How does an antibody grip a surface where small hydrophobic patches lie among charged side chains and exposed backbone? Covering the patches releases water, but any polar group buried along with them needs a new partner. That is the problem posed by the helices and loops of this target, a helix-turn-helix transcriptional regulator from Betaproteobacteria. All structures and binding outcomes here are computer predictions, not measurements.

The target sequence: MPPSIKPSDAQQRFASNMRRIRLAKNLTQEKVAEAADLHVNYISSVERAKRNISIRNIERIAIALDVPMSVLLMDEQEAQHTPAPLPASNPSKGP

The starting antibody Fv: VH: QVQLQQSGPRLVRPSQTLSLTCAISGDSVSNIYSRWSWIRQSPSRGLEWLGRTWYLSKWNNEYAVSVKSRITVNPDTSRNQFTLQLNSVTPEDTALYYCAREEHMSHSSGKFYWGQGTLVTVSS VL: QSALTQPASVSGSPGQSITISCTGTSSDGKINIFVTWYQQHPDKAPKVLLYYVNRRPSGVSSRFSGSKSGNTASLTISGLQAEDQADYHCSSFGSGGTTVFGGGTKLTVL

Computed backbone of the complex, before any changes:
């Protein structure tokens, strides 16, 4: 059993990807919260990996950031090795 | 195919409001995966992005700092179009105006789809 | 005064490679992972050549490539051809998620 399958590991992955994309687009947490119709404290908590985010809210954040949900869920090694986020059609990252 | 068709006046007098319309076919202005923008081009300033409108739960806008006090970009869902209003124009607003659909990254190659362009002259 | 700086012009002979730079000039024009390059022929709307720094849309020749180092993105055109003579623009995101363009580069094929 891999000990890396903890709630915080998935929350850390999403948080890291979300922050990277948000900063690359020069967006504040407040701007993302407003666009996604979520409270800014919620967005802040998600980016600090303090929230188990729902799939519905993942979709809302992805639309607000204008990236596919797969980009927000990509594994850490792939995210660190690419100079740009993967396009929307990244089938190798299946669920 | 997405196609964008522009309409509006080609001559506007100083201090008036410049209004342009962009009619959309092949997509919906309320598509949550699309963003609708206006861009202008002049010899002195090159390409200048002006602003966008897009829908998620509500209508969202972003505007370039240089025009944010004078610009509005509005959707019209019943006619499937979006408009540019630029208030208090001066001759410095003379430019070729384009509407565009910013390509959503989930299903596409990141292309803009551009209207045909409208040359607007601001003079007395 | 563009938030992104491009050379006003570049030139090259057929078959050569040329590079066009795009450099951020302030916090409103930082080069990041969302750099897009456009080609514009006279009297036509711009069209995307590259997005995400180095991704080519379908139908765009592999002669067009992109890179980024620090606050500078680069478009490289290899095997220069007469039809490459055009204006080239870069874009990125400015403050508040706005879009910013470079000043444009006129490429002349000698």
């Amino acid at each position: 059993m891999p000990p890396s399958i903890k709630p915080s590991d998935a929350q850390q992955r999403f948080a890291s990807n979300m922050r990277r994309i948000r900063l690359a687009k020069n967006l504040t947490q407040e701007k993302v919260a407003e666009a996604a119709d979520l409270h800014v404290n919620y967005i802040s908590s998600v980016e600090r990996a303090k929230r188990n985010i729902s799939i519905r809210n993942i979709e809302r954040i992805a639309i607000a950031l204008d990236v596919p949900m797969s980009v927000l869920l990509m594994d850490e090694q792939e995210a660190q090795h690419t100079p740009a986020p993967l396009p929307a059609s990244n089938p190798s990252k299946g669920p | 195919q997405v196609q964008l068709q522009q309409s509006g006046p080609r001559l506007v007098r100083p201090s008036q409001t410049l209004s342009l319309t962009c009619a959309i076919s092949g997509d919906s202005v309320s598509n949550i995966y699309s963003r609708w923008s206006w861009i202008r081009q002049s010899p002195s300033r090159g390409l200048e992005w002006l602003g966008r409108t897009w829908y998620l739960s509500k209508w969202n806008n972003e505007y370039a700092v240089s025009v944010k006090s004078r610009i509005t970009v509005n959707p019209d869902t019943s006619r499937n179009q979006f408009t540019l209003q630029l208030n208090s124009v001066t001759p410095e607003d003379t430019a070729l105006y384009y509407c565009a659909r910013e390509e959503h990254m989930s299903h596409s190659s990141g292309k803009f789809y551009w209207g045909q362009g409208t040359l607007v002259t601001v003079s007395s | 005064q563009s938030a992104l700086t491009q050379p006003a012009s570049v030139s090259g002979s057929p078959g050569q490679s040329i590079t066009i730079s795009c450099t951020g000039t302030s916090s409103d024009g930082k080069i990041n992972i969302f750099v897009t390059w456009y080609q514009q022929h006279p009297d036509k709307a711009p069209k995307v050549l590259l997005y995400y720094v180095n991704r080519r849309p379908s139908g765009v020749s592999s002669r067009f490539s992109g890179s980024k180092s620090g606050n500078t993105a680069s478009l490289t055109i290899s095997g220069l051809q007469a039809e490459d003579q055009a204006d080239y623009h870069c874009s990125s995101f400015g403050s508040g998620g706005t879009t910013v363009f470079g000043g444009g580069t006129k490429l002349t094929v000698l």

Binder residues are marked VH or VL, and unmarked residues belong to the target. Numbering is sequential along each chain. Each candidate is made from, and compared with, the best design so far, called the parent.

What happens when VH Arg35, in CDR-H1, is changed to Tyr? The candidate ranks far worse. The arginine hydrogen-bonds to the backbone of Ile63 and Ala64 and rests against Asp66, placing positive charge where a helix ends in exposed carbonyls. Tyrosine probably cannot fill that role, though it yields no reliable pose to inspect.

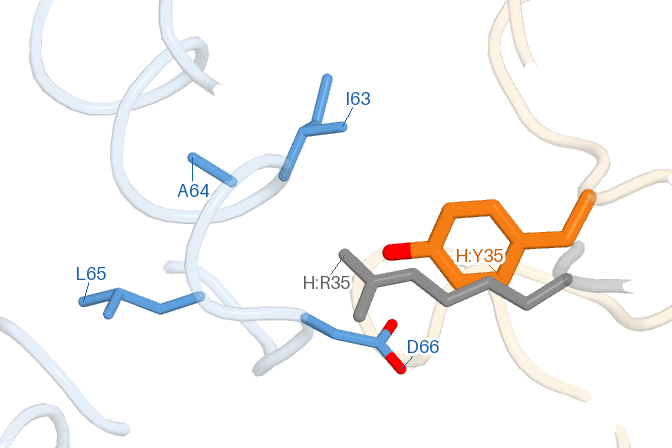
VH Arg35 to Tyr near Ile63, Ala64 and Asp66, with the old side chain gray, the new one orange and target residues blue. Throughout, dashed lines are the polar contacts of just the one model drawn; a bond that most other predictions lack is treated as absent in the text.

How does the design respond to VH Leu56 to Ile in CDR-H2, VL Tyr51 to Phe in the framework and VL Phe93 to Leu in CDR-L3? The set is predicted to destabilize the complex greatly. In the parent, VH Leu56 lies against Arg60, Ile63 and Ala64, VL Phe93 contacts Lys25 and Asn26, and VL Tyr51 has no consistent partner. The candidate cannot be placed with confidence, and no single edit can be blamed.

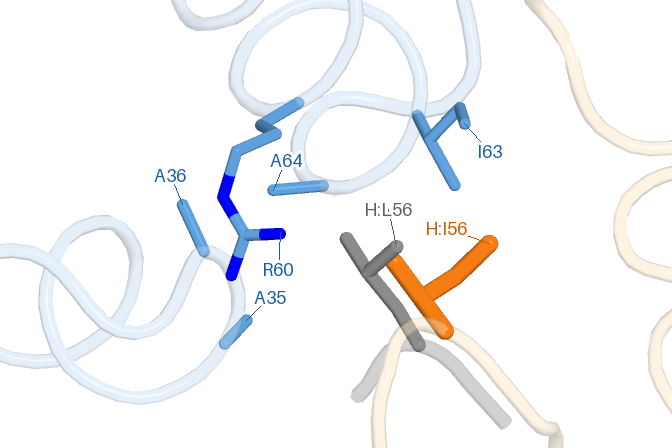
VH Leu56 to Ile, overlaid on the parent's pose beside Arg60, Ile63 and Ala64.

What about removing a side chain in CDR-H2, with VH Ser57 to Gly? This ranks worse. Serine sits against Asp37 and hydrogen-bonds to Arg60. Glycine keeps neither contact, and neighboring VH Leu56 loses touch with Ala64. A small hydroxyl seems well suited to this spot beside opposite charges.

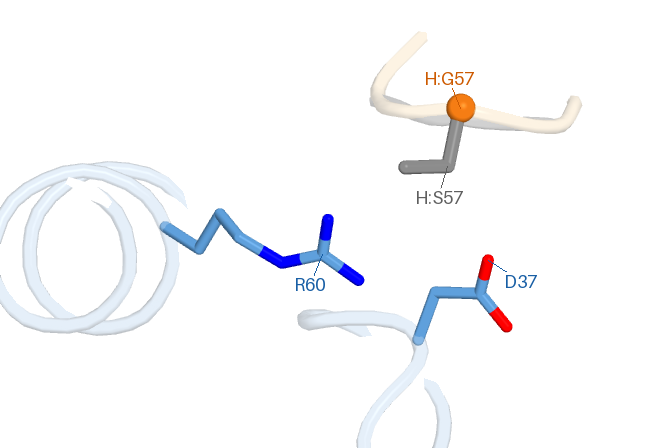
VH Ser57 to Gly, with Asp37 and Arg60.

Does lengthening a CDR-H2 amide, VH Asn61 to Gln, make a difference? The ranking is essentially unchanged, so the parent stays. A backbone hydrogen bond from this position to Lys31 disappears as the binder repositions, and VH His104 trades its hydrogen bond with Asp66 for one with the backbone of Ala62. These particular bonds appear dispensable or replaceable.

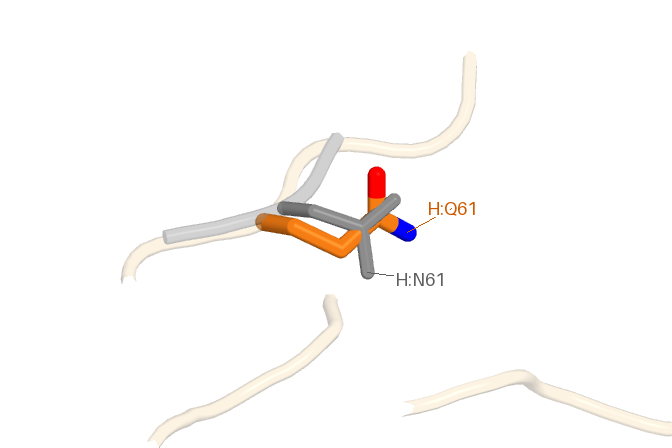
VH Asn61 to Gln, with no target residue near enough to draw.

And if VL Tyr52, in CDR-L2, becomes Met? The candidate ranks about level with the parent and is set aside. Tyrosine leans on Ala84 in the target's proline-rich tail, whereas methionine only grazes Val71. The ring's contact with the tail apparently contributes little.

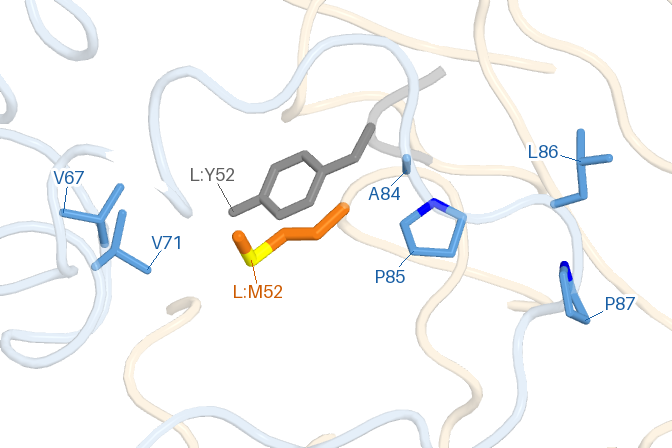
VL Tyr52 to Met, near Val67, Val71 and Ala84.

What follows from VH Trp54 to Leu in CDR-H2? The prediction is a strongly destabilized complex. Tryptophan covers Ala35 and Ala64, whose tiny side chains let a broad ring come close to the helices. Leucine is also hydrophobic but may be too small to span that surface, an inference with no dependable pose to confirm it.

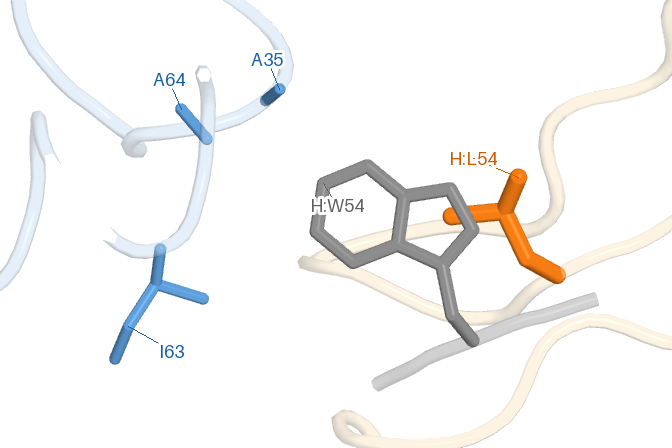
VH Trp54 to Leu, beside Ala35, Ile63 and Ala64.

How does a charge fare in the same loop, with VH Ser57 to Glu? It ranks far worse, and its placement on the target is uncertain. Glutamate could in principle pair with Arg60, but serine also touches Asp37, which would repel a carboxylate. Taken with the glycine result, this suggests a position suited to a small, neutral hydrogen-bonding group.

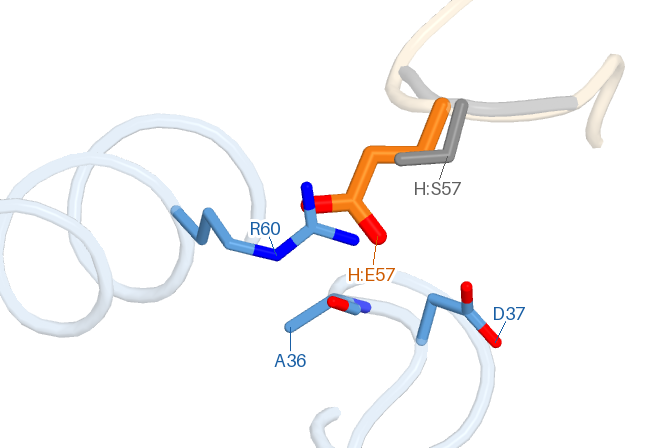
VH Ser57 to Glu, superimposed on the parent's pose near Asp37 and Arg60.

What does VL Phe93 to Pro do in CDR-L3? It is predicted to stabilize the complex, and this candidate becomes the parent. Proline keeps both the packing against Lys25 and the backbone hydrogen bond to Asn26 while the binder settles differently. The contacts alone do not explain the gain, although proline's restricted backbone may favor a useful loop shape.

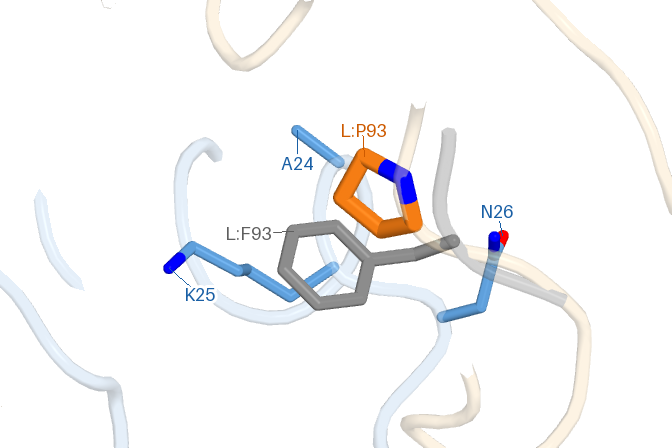
VL Phe93 to Pro, with Ala24, Lys25 and Asn26.

How much does an added hydroxyl matter, as in VL Phe34 to Tyr in CDR-L1? The candidate ranks far worse. Phenylalanine nestles among Ile21, Ala24, Lys25 and Val67. Tyrosine loses Ala24, and in the altered pose VH Arg35 loses its bond to the Ile63 backbone while VH Trp54 and VH Leu56 leave Ala64. Hydrogen bonds gained by VH Ser57 and VH Lys58 do not compensate. The hydroxyl is probably hard to accommodate in this largely nonpolar patch.

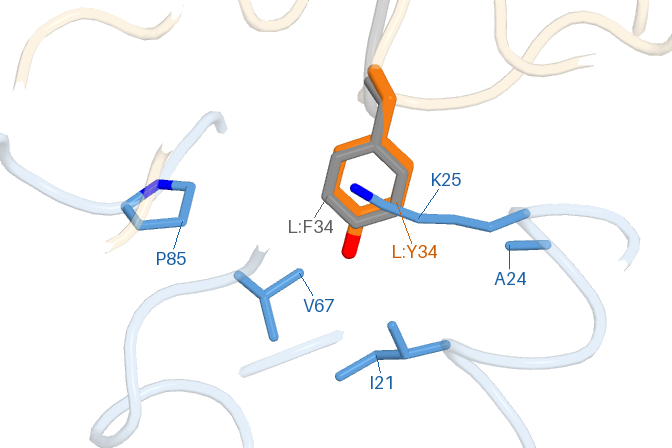
VL Phe34 to Tyr, among Ile21, Ala24, Lys25 and Val67.

What comes of combining VH Tyr33 to Ser in CDR-H1, VH Ser106 to Met in CDR-H3 and VL Gly96 to His in CDR-L3? Predicted stability hardly moves, and none is kept. VH Ser33 gives up the tyrosine's hydrogen bond to Glu59 and its contact with Ile63. VH Met106 reaches Ile63 and Met69 as well as the Pro68 that serine touched, and VL His96 preserves the backbone bond to Asn26. Losses and gains may cancel, but the edits are not tested separately.

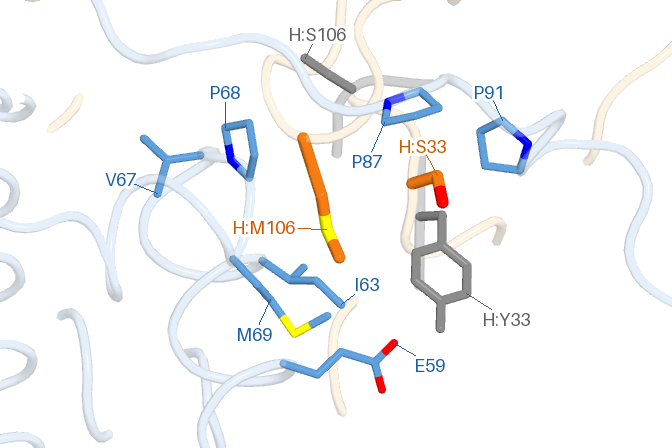
VH Ser106 to Met and VH Tyr33 to Ser, near Glu59, Ile63, Pro68 and Met69.

Where does an acid in CDR-L2, VL Tyr52 to Glu, leave the design? It ranks about the same, and the parent stands. In this parent the tyrosine only brushes Val67, Pro68 and Pro83, and glutamate finds no lasting contact. As with methionine, the position looks tolerant.

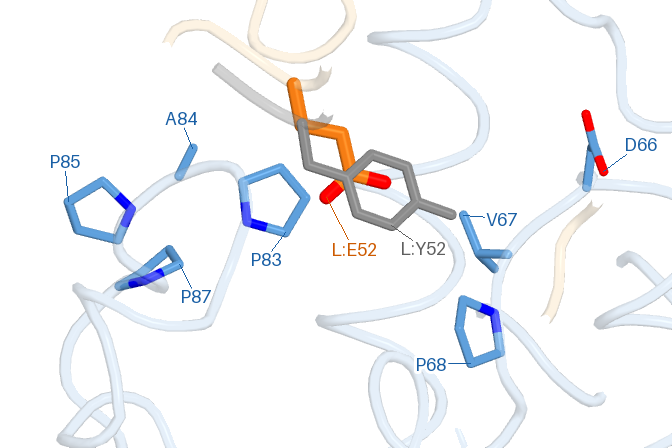
VL Tyr52 to Glu, near Val67, Pro68 and Pro83.

And an acid in CDR-L1, VL Ile33 to Glu? This ranks better and is carried forward alongside VL Pro93. Isoleucine makes only glancing contact with Arg20, Ile21 and Pro83, whereas glutamate forms a salt bridge with Arg20, the likely source of the gain. The pose adjusts and VH Ser57 regains its hydrogen bond to Arg60, but that bond also returns in candidates that do not improve.

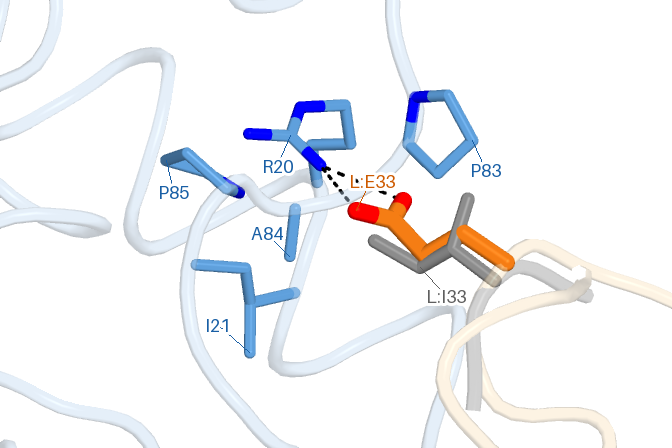
VL Ile33 to Glu, beside Arg20, Ile21 and Pro83.

What is the joint effect of VH Asn60 to His in CDR-H2, with VH Glu102 to Thr and VH His104 to Asn in CDR-H3? They are predicted to stabilize the complex, and all three enter the parent. VH His60 touches Ala35 as asparagine did, and VH position 102 has no steady partner before or after. VH Asn104 exchanges histidine's bond to the Ala62 backbone and its packing against Ile63 and Asp66 for light contacts. As the binder moves, VL Tyr52 meets Val71 and VH Leu56 leaves Ala64. These contacts offer no clear explanation, and the credit belongs to the set.

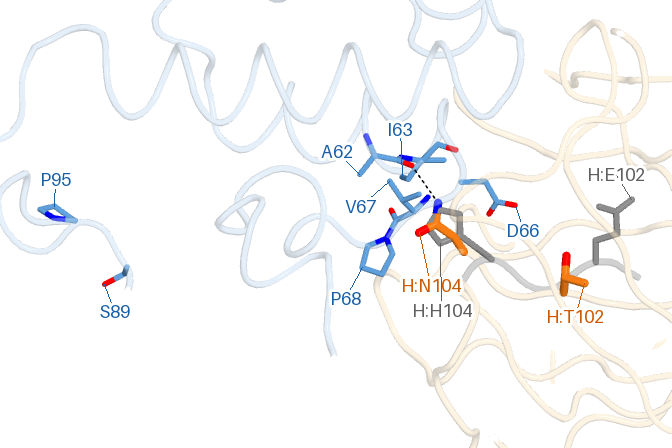
VH His104 to Asn and VH Glu102 to Thr, near Ala62, Ile63 and Asp66.

How do VL Glu33 to Ile and VL Phe34 to Tyr in CDR-L1 perform together with VL Arg55 to Ser in CDR-L2? The candidate ranks far worse. The salt bridge to Arg20 gives way to a contact with Thr82, and VL Tyr34 retains Lys25 and Val67 but loses Ile21 and Ala24. VL position 55 engages the target in neither form. New hydrogen bonds from CDR-H3 to Asp66 do not rescue the design. Both CDR-L1 edits plausibly contribute, given the earlier single edits at those positions.

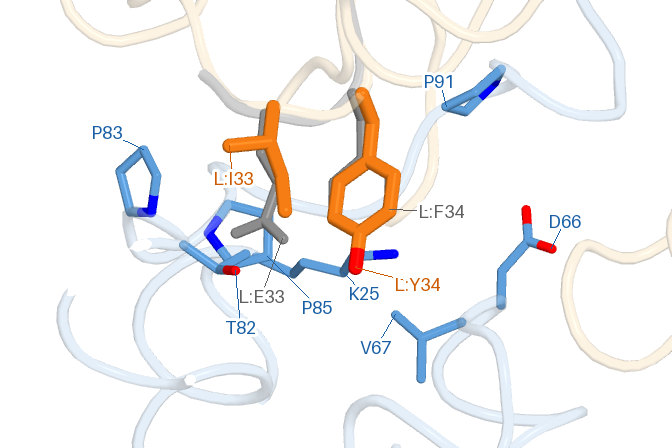
VL Phe34 to Tyr and VL Glu33 to Ile near Lys25, Val67 and Thr82, with the parent overlaid on the new pose.

What if VH Arg35 to Phe in CDR-H1 and VH Trp54 to Ile in CDR-H2 accompany VL Gly97 to Gln in CDR-L3? A large destabilization is predicted. VH Phe35 still touches Asp66, but its ring cannot hydrogen-bond to the Ile63 backbone, and VH Ile54 loses Ala35. Nearby VH contacts with Glu59, Arg60 and Ile63 also fall away. VL Gln97 gains packing against Leu27 and a bond to the Ala64 backbone, where glycine made only faint contacts, but the VH losses probably outweigh this.

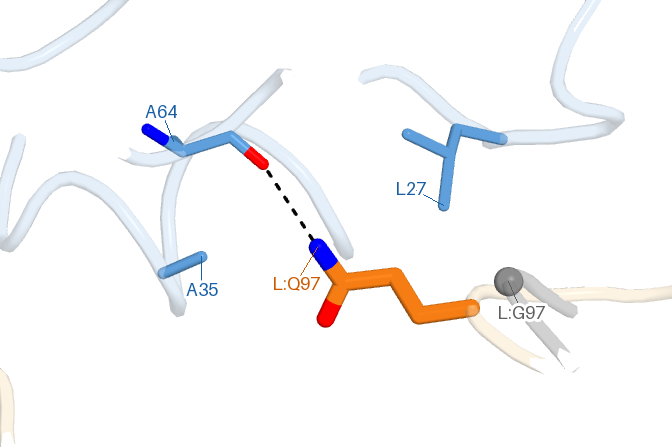
VL Gly97 to Gln near Leu27, Ala35 and Ala64, with the parent superimposed on the new pose.

How does a polar ring behave in CDR-H1, with VH Arg35 to His? It ranks far worse. Histidine loses the bond to the Ile63 backbone and scarcely reaches Asp66, while VL Tyr52 slips off Val71. Shorter than arginine and mostly uncharged at neutral pH, it seems to lack the same combination of reach and charge as tyrosine and phenylalanine.

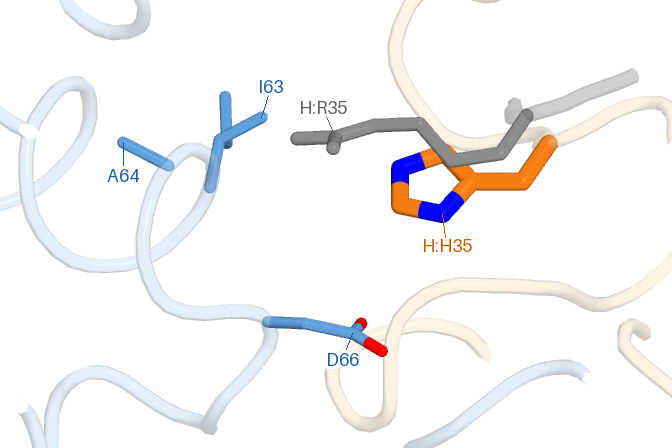
VH Arg35 to His, beside Ile63, Ala64 and Asp66.

The best design overall therefore carries VL Phe93 to Pro, VL Ile33 to Glu, VH Asn60 to His, VH Glu102 to Thr and VH His104 to Asn. It ranks far better than the start, and its interface is predicted with confidence.

Its sequence: VH: QVQLQQSGPRLVRPSQTLSLTCAISGDSVSNIYSRWSWIRQSPSRGLEWLGRTWYLSKWHNEYAVSVKSRITVNPDTSRNQFTLQLNSVTPEDTALYYCARTENMSHSSGKFYWGQGTLVTVSS VL: QSALTQPASVSGSPGQSITISCTGTSSDGKINEFVTWYQQHPDKAPKVLLYYVNRRPSGVSSRFSGSKSGNTASLTISGLQAEDQADYHCSSPGSGGTTVFGGGTKLTVL

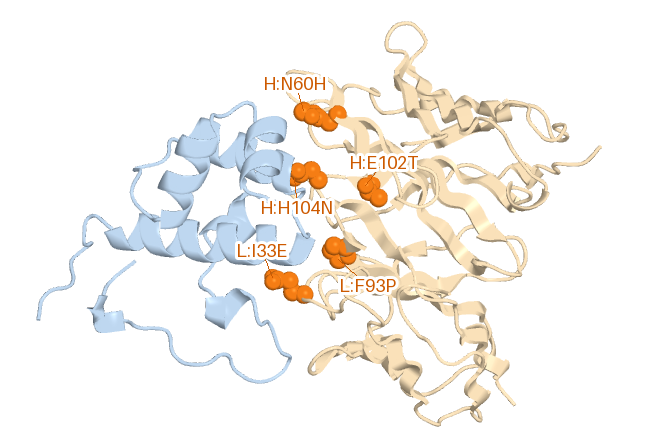
The final complex, with the target pale blue, the binder pale orange and side chains that differ from the start as orange spheres.

What, then, does this target want from a binder? On VH, the predictions favor arginine at position 35 to meet the Ile63 backbone and Asp66, a broad tryptophan at 54 over Ala35, and a small, neutral serine at 57 beside Asp37 and Arg60. On VL, they favor phenylalanine at 34 in the patch around Ile21 and Val67, glutamate at 33 opposite Arg20, and proline at 93 in a loop whose backbone bonds to Asn26. VH His60, VH Thr102 and VH Asn104 are supported only as a group, while VH position 61 and VL position 52 tolerate the replacements tried.

The predictions argue against rings in place of VH Arg35, smaller aliphatic side chains in place of VH Trp54, glycine or an acid at VH position 57, and a hydroxyl on VL Phe34. They favor keeping the nonpolar patches covered and adding charge where an opposite charge is within reach and no like charge crowds it.